# A nanobody against a plasmid stabilization protein

Let us begin with a tryptophan. It sits on a strand of our target, a plasmid stabilization protein from unclassified Desulfobacteraceae, among nonpolar side chains bordered by charged ones. All the structures and binding outcomes that follow were computed, not measured at the bench.

Target sequence: MRIEITKSAKKDLSDLEQTDRERILRAIFNFREHPETADIRKLKGKPVRWRLRVGVFRIIFEMNQEENIIYILSVRHRKEAYR

Starting nanobody: QVQLVESGGGSVQAGGSLRLSCVASGDILDFPLFGWFRQAPGKEREGVAALIWLVGRTYYADSVKGRFTVSLDNAKNTVYLQMNSLKPEDTALYYCAAAKGLRRGVFDLEEYDYWGQGTQVTVSA

The two are predicted to dock like this:
Amino acid sequence: MRIEITKSAKKDLSDLEQTDRERILRAIFNFREHPETADIRKLKGKPVRWRLRVGVFRIIFEMNQEENIIYILSVRHRKEAYR
Amino acid sequence: QVQLVESGGGSVQAGGSLRLSCVASGDILDFPLFGWFRQAPGKEREGVAALIWLVGRTYYADSVKGRFTVSLDNAKNTVYLQMNSLKPEDTALYYCAAAKGLRRGVFDLEEYDYWGQGTQVTVSA
Repeated sequence: MRIEITKSAKKDLSDLEQTDRERILRAIFNFREHPETADIRKLKGKPVRWRLRVGVFRIIFEMNQEENIIYILSVRHRKEAYR
Repeated sequence: QVQLVESGGGSVQAGGSLRLSCVASGDILDFPLFGWFRQAPGKEREGVAALIWLVGRTYYADSVKGRFTVSLDNAKNTVYLQMNSLKPEDTALYYCAAAKGLRRGVFDLEEYDYWGQGTQVTVSA
């Protein structure tokens, strides 16, 4: 399984302070390596999307089963995640 | 609402094998986490195996590691538990369970939102 960070998510990350960006990148790595400790929930709506919670941030992702790739779509602050 | 239906239980001699099936009424890929649990008479329900399909990770209780394998067949909307080298202490009612999220832990009973009715496995010496 691979994790790909999209251009949109890379822009979201670049807009964060360094400590937050590093925390989120570490959480993405940890999700791949130790998913049993992750805070994951399915989001309502279509297409099917998932949320990984990291402190005050929500990492929005989708799974492409055919390619066996998780695409990180966006990184949002809790107050902005559902706007 | 999702229903889970287990099958494949039965009686077998020690050293034998059984495969349990858990068929879901909804799309099983809507759930990030599946688990197999068991309960022997007079004991509490305990985790046996779990699967986080998003990253292809499986987890096993120490007592079954190396003997049991959990898997998912998306095309059949089914989760399996392959049980090899069965021992009398594996005798229990086996339950399939599915969770809408993950926050507590793969063997925490409160993590799971949907449960099957259970299928009996009996292993004779």

With each chain numbered sequentially, that tryptophan is the target's W50. The nanobody's CDR1 and CDR2 met around it, while CDR3 ran along target residues E36 to K42. Each variant was built on the best design so far, which I will call the reference.

## CDR3 and the target's strand

Our model estimated that K100D diminished binding sharply. The CDR3 lysine had only grazed the target's R41 and K42, where an acid might seem welcome. The aspartate made a backbone hydrogen bond with K42 but no salt bridge, and these contacts do not explain the loss.

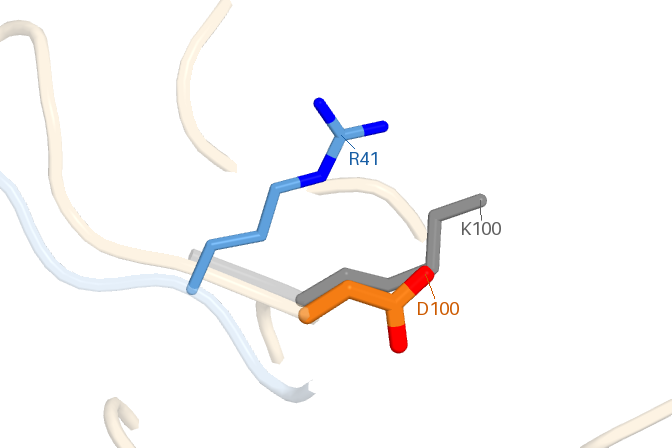
K100D beside target R41, with the old side chain gray, the new one orange and target residues blue. In every panel, a dashed line is a polar contact in that particular model; the text counts only contacts that most of the models share.

In our computational screen, L102V was predicted to leave binding about unchanged. This CDR3 leucine rested against the target's E36 and I40. The shorter valine stopped packing on I40 but kept the backbone hydrogen bond to it, so that packing was apparently dispensable. The reference stayed.

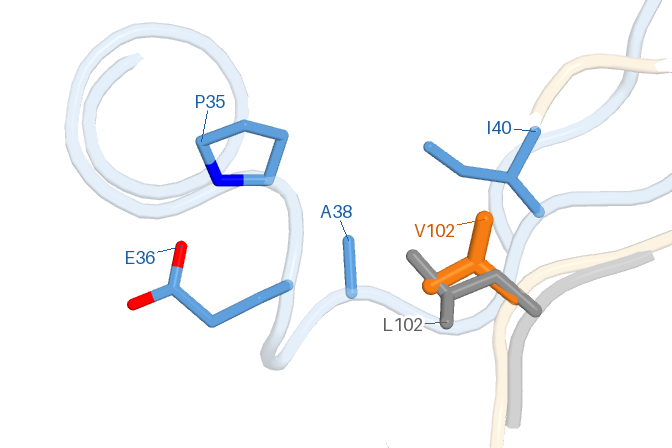
L102V near target P35, E36, A38 and I40.

## The CDR1 and CDR2 face

By the model's reckoning, the variant with L29S and P32L in CDR1 and G101S in CDR3 was a far weaker binder. S29 lost a faint touch on target Q65, L32 reached target I40 as well as W50, and S101 leaned on target R41. Meanwhile, the nanobody's W53 came off target M63. Replacing a proline and a glycine may have disturbed the loops, but no substitution was isolated.

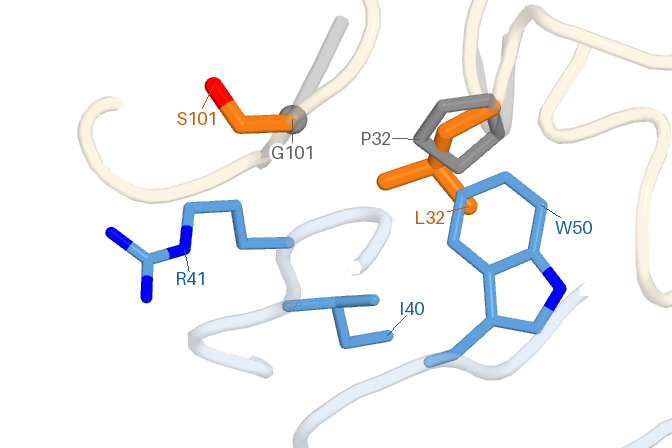
P32L and G101S with target I40, R41 and W50.

Introducing F31T in CDR1 and R57L in CDR2 was predicted to lower binding greatly. The nanobody's F31 had merely brushed target W50, whereas R57 lay on target P35 and hydrogen-bonded to the backbone of R32. A leucine side chain cannot make that bond, but the variant could not be placed reliably, so the cause remained open.

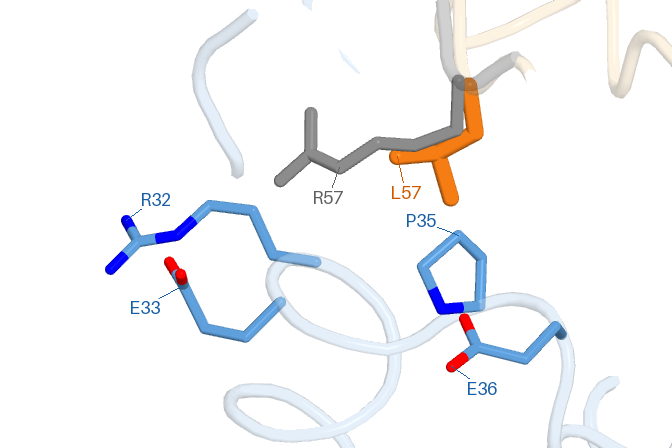
R57L, laid onto the earlier design's pose, near target R32, E33, P35 and E36.

With I52K in CDR2 and L102N in CDR3, predicted affinity fell steeply. Both original side chains had packed on target E36, with I52 also covering P35 and L102 touching I40. Polar replacements may have suited those surfaces poorly, though no trustworthy complex emerged to show it.

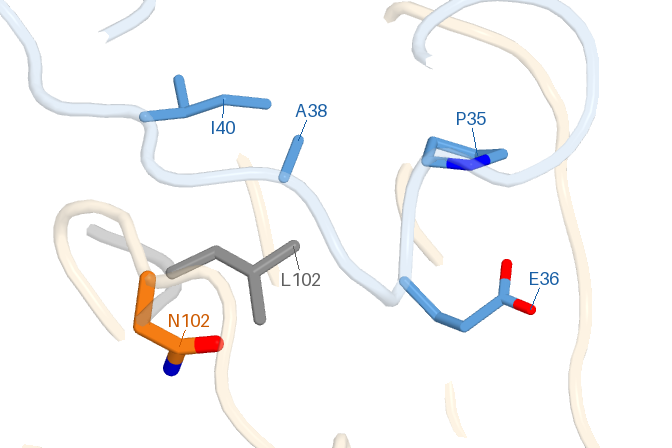
L102N, laid onto the earlier design's pose, near target P35, E36, A38 and I40.

With F31L alone applied to the nanobody, modelled binding was greatly reduced. Leucine skimmed target W50 just as phenylalanine had, so the interface offers no explanation. Perhaps the ring supported the shape of CDR1, which would also fit the earlier variant containing F31T.

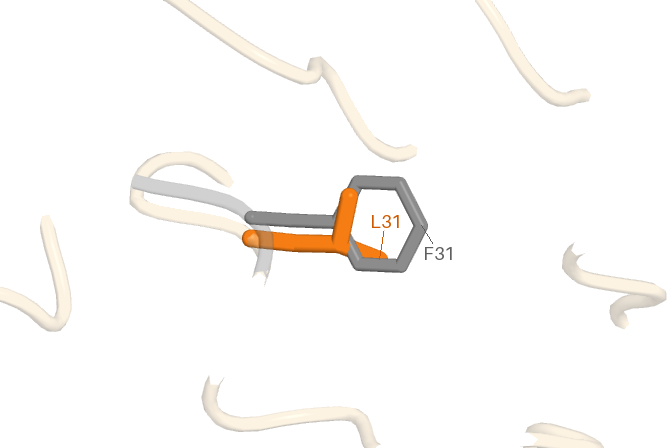
The nanobody's F31L, with no target residue close enough to be drawn.

Our model estimated that V55W in CDR2 cut binding drastically. Valine sat against the target's M1, F31 and P35. Tryptophan kept those, reached R32 and I70, and hydrogen-bonded to the R32 backbone. But the nanobody's R57 lost its own bond to that backbone, L54 left target F61, and V106 left target E36. The large ring seems to have won its contacts by displacing others.

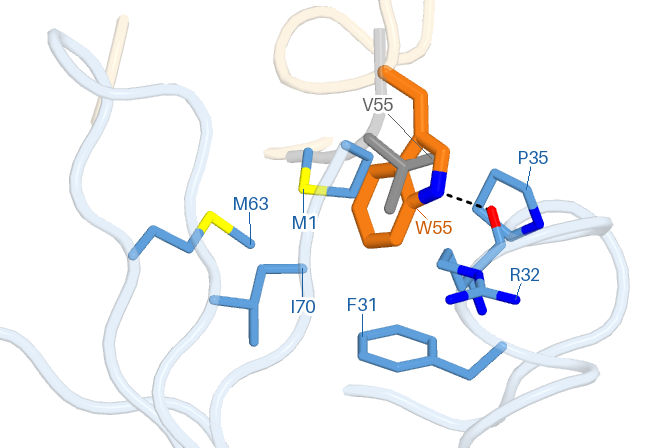
V55W among target M1, F31, R32, P35, M63 and I70.

## The charged rim

In our screen, combining D30S and F31L in CDR1 with L102K was predicted to weaken binding. Serine still touched target K42 but gave up the aspartate's salt bridge, and L31 again just skimmed W50. K102 kept the leucine's contacts and added hydrogen bonds to the target backbone at E36 and A38. The drop was milder than with F31L alone, so those bonds may have compensated in part.

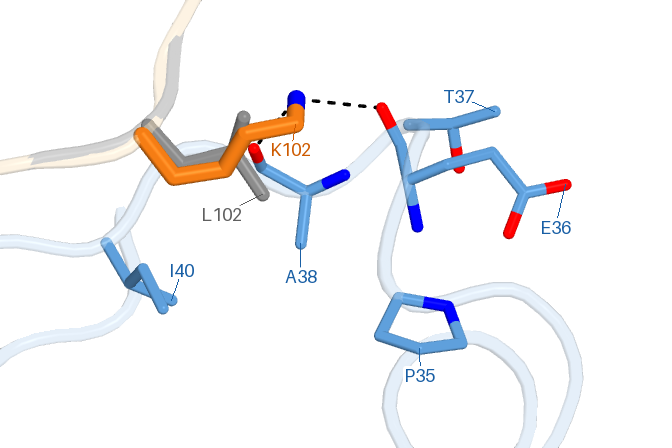
L102K beside target P35, E36, T37, A38 and I40.

By the model's reckoning, pairing R57N with K100E gave a much weaker binder, with no dependable pose. Asparagine may have been too short to reach the target's R32 backbone and P35 as arginine had. The glutamate reversed a charge near target R41 and K42, and the two effects could not be separated.

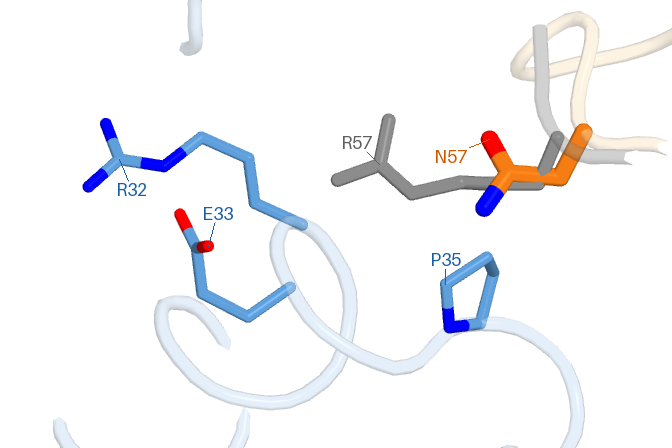
R57N near target R32, E33 and P35.

Introducing G101D in CDR3 was expected to lower binding severely. Glycine had made glancing contact with target I40 and R41, and the variant had no convincing placement. Despite the nearby positive charge, this position may need glycine's small size or flexibility, as the variant containing G101S also suggested.

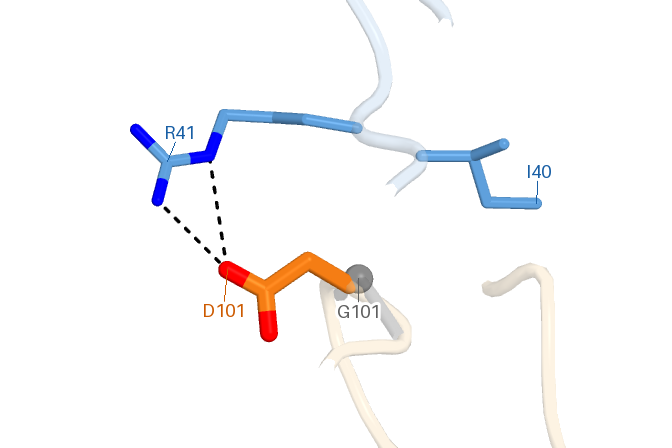
G101D beside target I40 and R41.

## Around the target's I40 and E36

With P32F in CDR1, predicted affinity decreased. Proline had rested on target W50, and phenylalanine extended to the target's F31 and I40 too. The nanobody's R57 gained a salt bridge with target E33, but D30 lost its bridge to K42, and V106 left E36. K100 gained a backbone bond with target K42 while bringing like charges close. Bulk here apparently shifted the interface at a net cost.

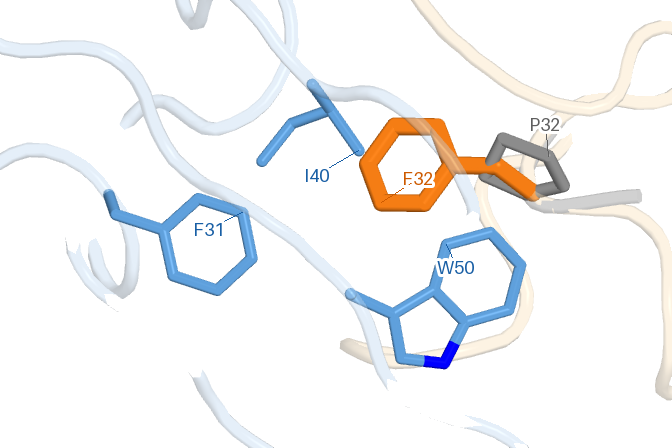
P32F against target F31, I40 and W50.

With L102E applied, computed binding was greatly reduced, and the model settled on no reliable complex. Leucine had lain against target E36 and I40. An acid there would plausibly be repelled by E36 and make a poor partner for the isoleucine.

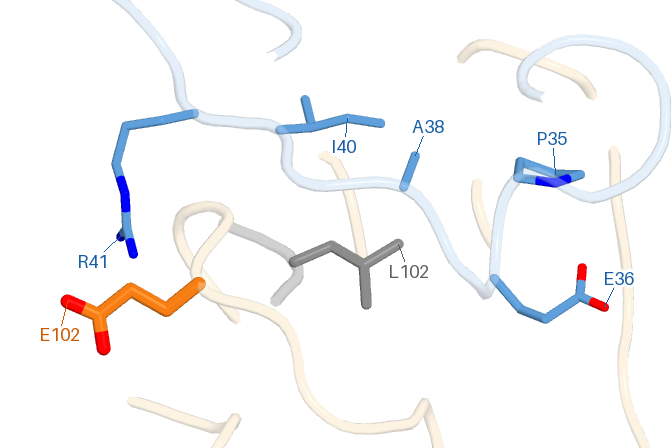
L102E, laid onto the earlier design's pose, near target P35, E36, A38, I40 and R41.

Our model estimated that L102Y boosted binding. Tyrosine preserved the packing on target E36 and I40 and the backbone bond with I40. It also covered target P35 and hydrogen-bonded to its backbone, while the nanobody's L54 picked up the target's F31. A ring with a polar tip seems suited to a nonpolar surface edged by exposed backbone. This variant became the reference.

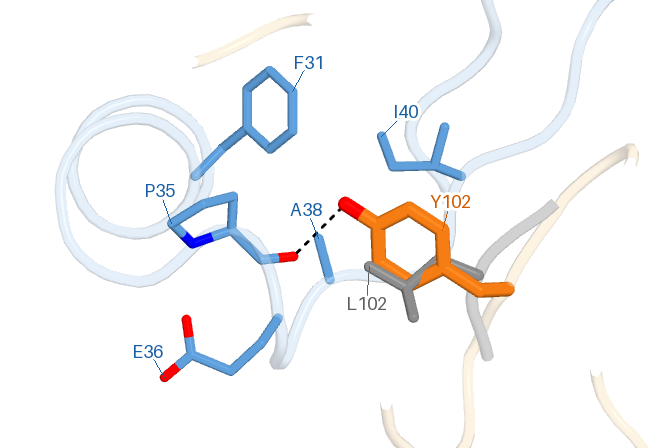
L102Y among target F31, P35, E36, A38 and I40.

In our screen, D30Q, W53T and Y102F together were predicted to weaken binding greatly. Q30 lost the salt bridge to target K42. In CDR2, W53 had by now spanned target W50, M63 and Q65, whereas threonine scarcely reached Q65. F102, lacking the hydroxyl, lost both the bond to target P35 and the packing there. All three loops gave something up, so none could be singled out.

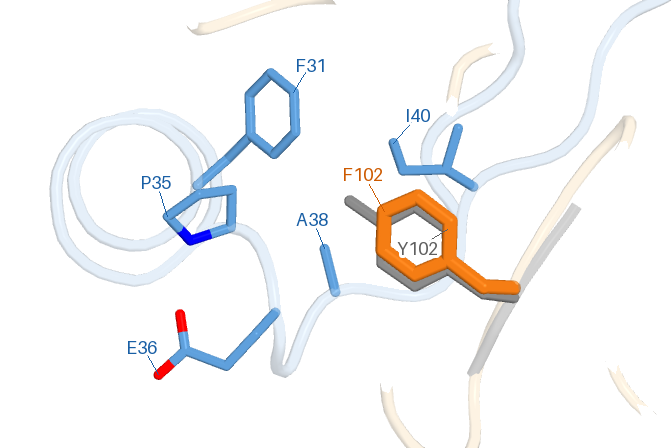
Y102F near target F31, P35, E36, A38 and I40.

By the model's reckoning, the CDR3 variant with G105L and V106R was a far weaker binder. Where glycine had hardly met target E36, leucine packed on it and formed a backbone hydrogen bond. But R106 gave up valine's contact with E36 and found no steady partner, despite the opposite charge. The nanobody's W53 and L54 also slipped off the target's M63 and F31, respectively, suggesting that the disturbance spread into CDR2.

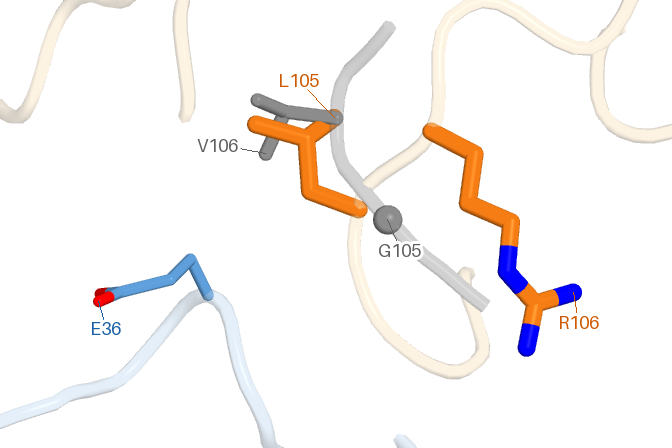
G105L and V106R beside target E36.

## CDR2 and the nonpolar patch

Introducing L54M with K100E was predicted to raise binding. Methionine kept leucine's packing on target W50, F61 and M63 but lost the target's F31. E100 made the backbone bond with target K42 that lysine made in this reference. A flexible methionine, or relief of repulsion near K42, might have helped, but the contacts do not settle it. Nor was a negative charge sufficient, given K100D and the pairing with R57N. Both substitutions entered the reference.

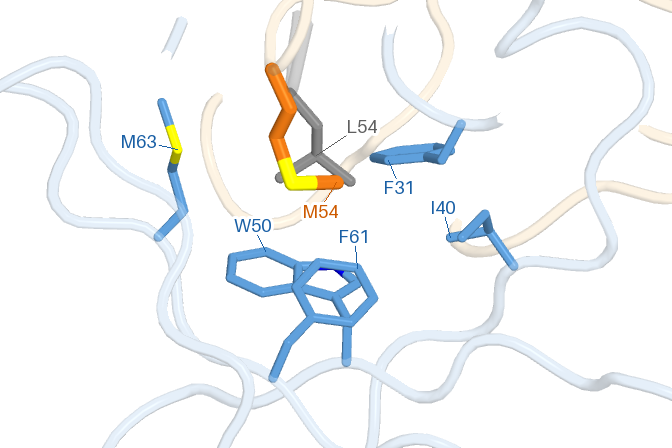
L54M among target F31, I40, W50, F61 and M63.

With P32A, V55A and R57K, predicted affinity increased. Proline had now been resting on target I40, and alanine sat on W50 instead. A55 let go of the target's M1, F31 and R32, keeping only P35. K57 stayed on P35 and traded arginine's bonds to the backbone of target R32 and E33 for a salt bridge with E33. Elsewhere, M54 reached the target's F31, and E100 formed a salt bridge with K42. Smaller side chains may have let the loops settle, although the credit belongs to the group. All three were carried forward.

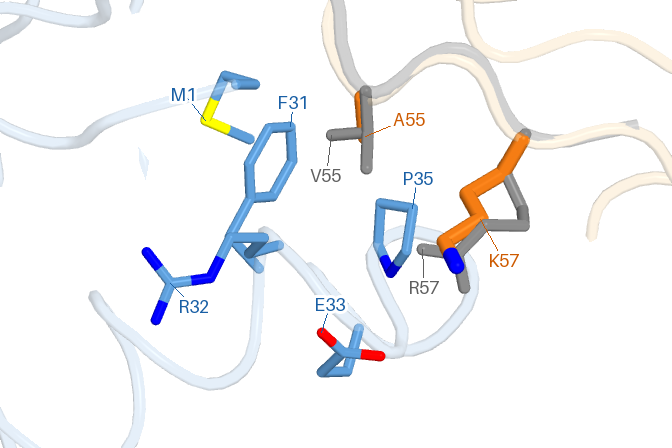
V55A and R57K near target M1, F31, R32, E33 and P35.

## What this target wants

That variant was the best overall, carrying P32A, L54M, V55A, R57K, K100E and L102Y. Its modelled interface was confident, and it was predicted to bind far better than the starting nanobody.

Final sequence: QVQLVESGGGSVQAGGSLRLSCVASGDILDFALFGWFRQAPGKEREGVAALIWMAGKTYYADSVKGRFTVSLDNAKNTVYLQMNSLKPEDTALYYCAAAEGYRRGVFDLEEYDYWGQGTQVTVSA

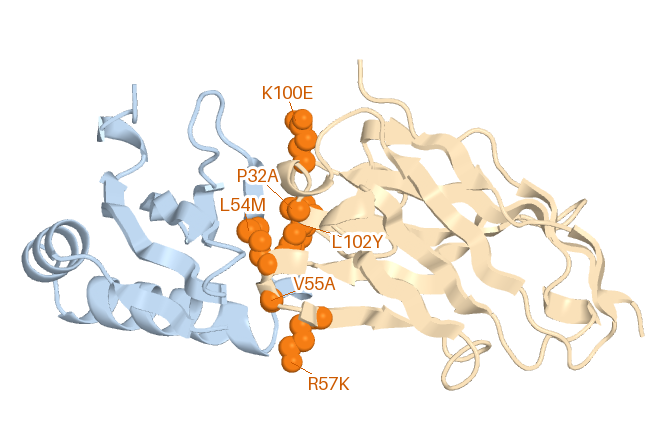
The final complex, with the target pale blue, the nanobody pale orange and side chains that differ from the start as orange spheres.

The predictions favored substantial nonpolar side chains at nanobody positions 53 and 54, tryptophan and methionine, together covering the target's F31, W50, F61 and M63. Around target P35 and E36, they favored I52, Y59 and V106, along with a tyrosine at 102 that bonded to the target backbone, the one gain traced to a single substitution. At the rim, the favored design set the nanobody's D30 and E100 against target K42, and its K57 against target E33.

The predictions also favored small residues at nanobody positions 32 and 55, and keeping its F31 and G101. They argued against large rings at 32 or 55, acids at 101 or 102, and aspartate at 100. On this surface, extra contacts at one position offered no predicted benefit when they came with losses elsewhere.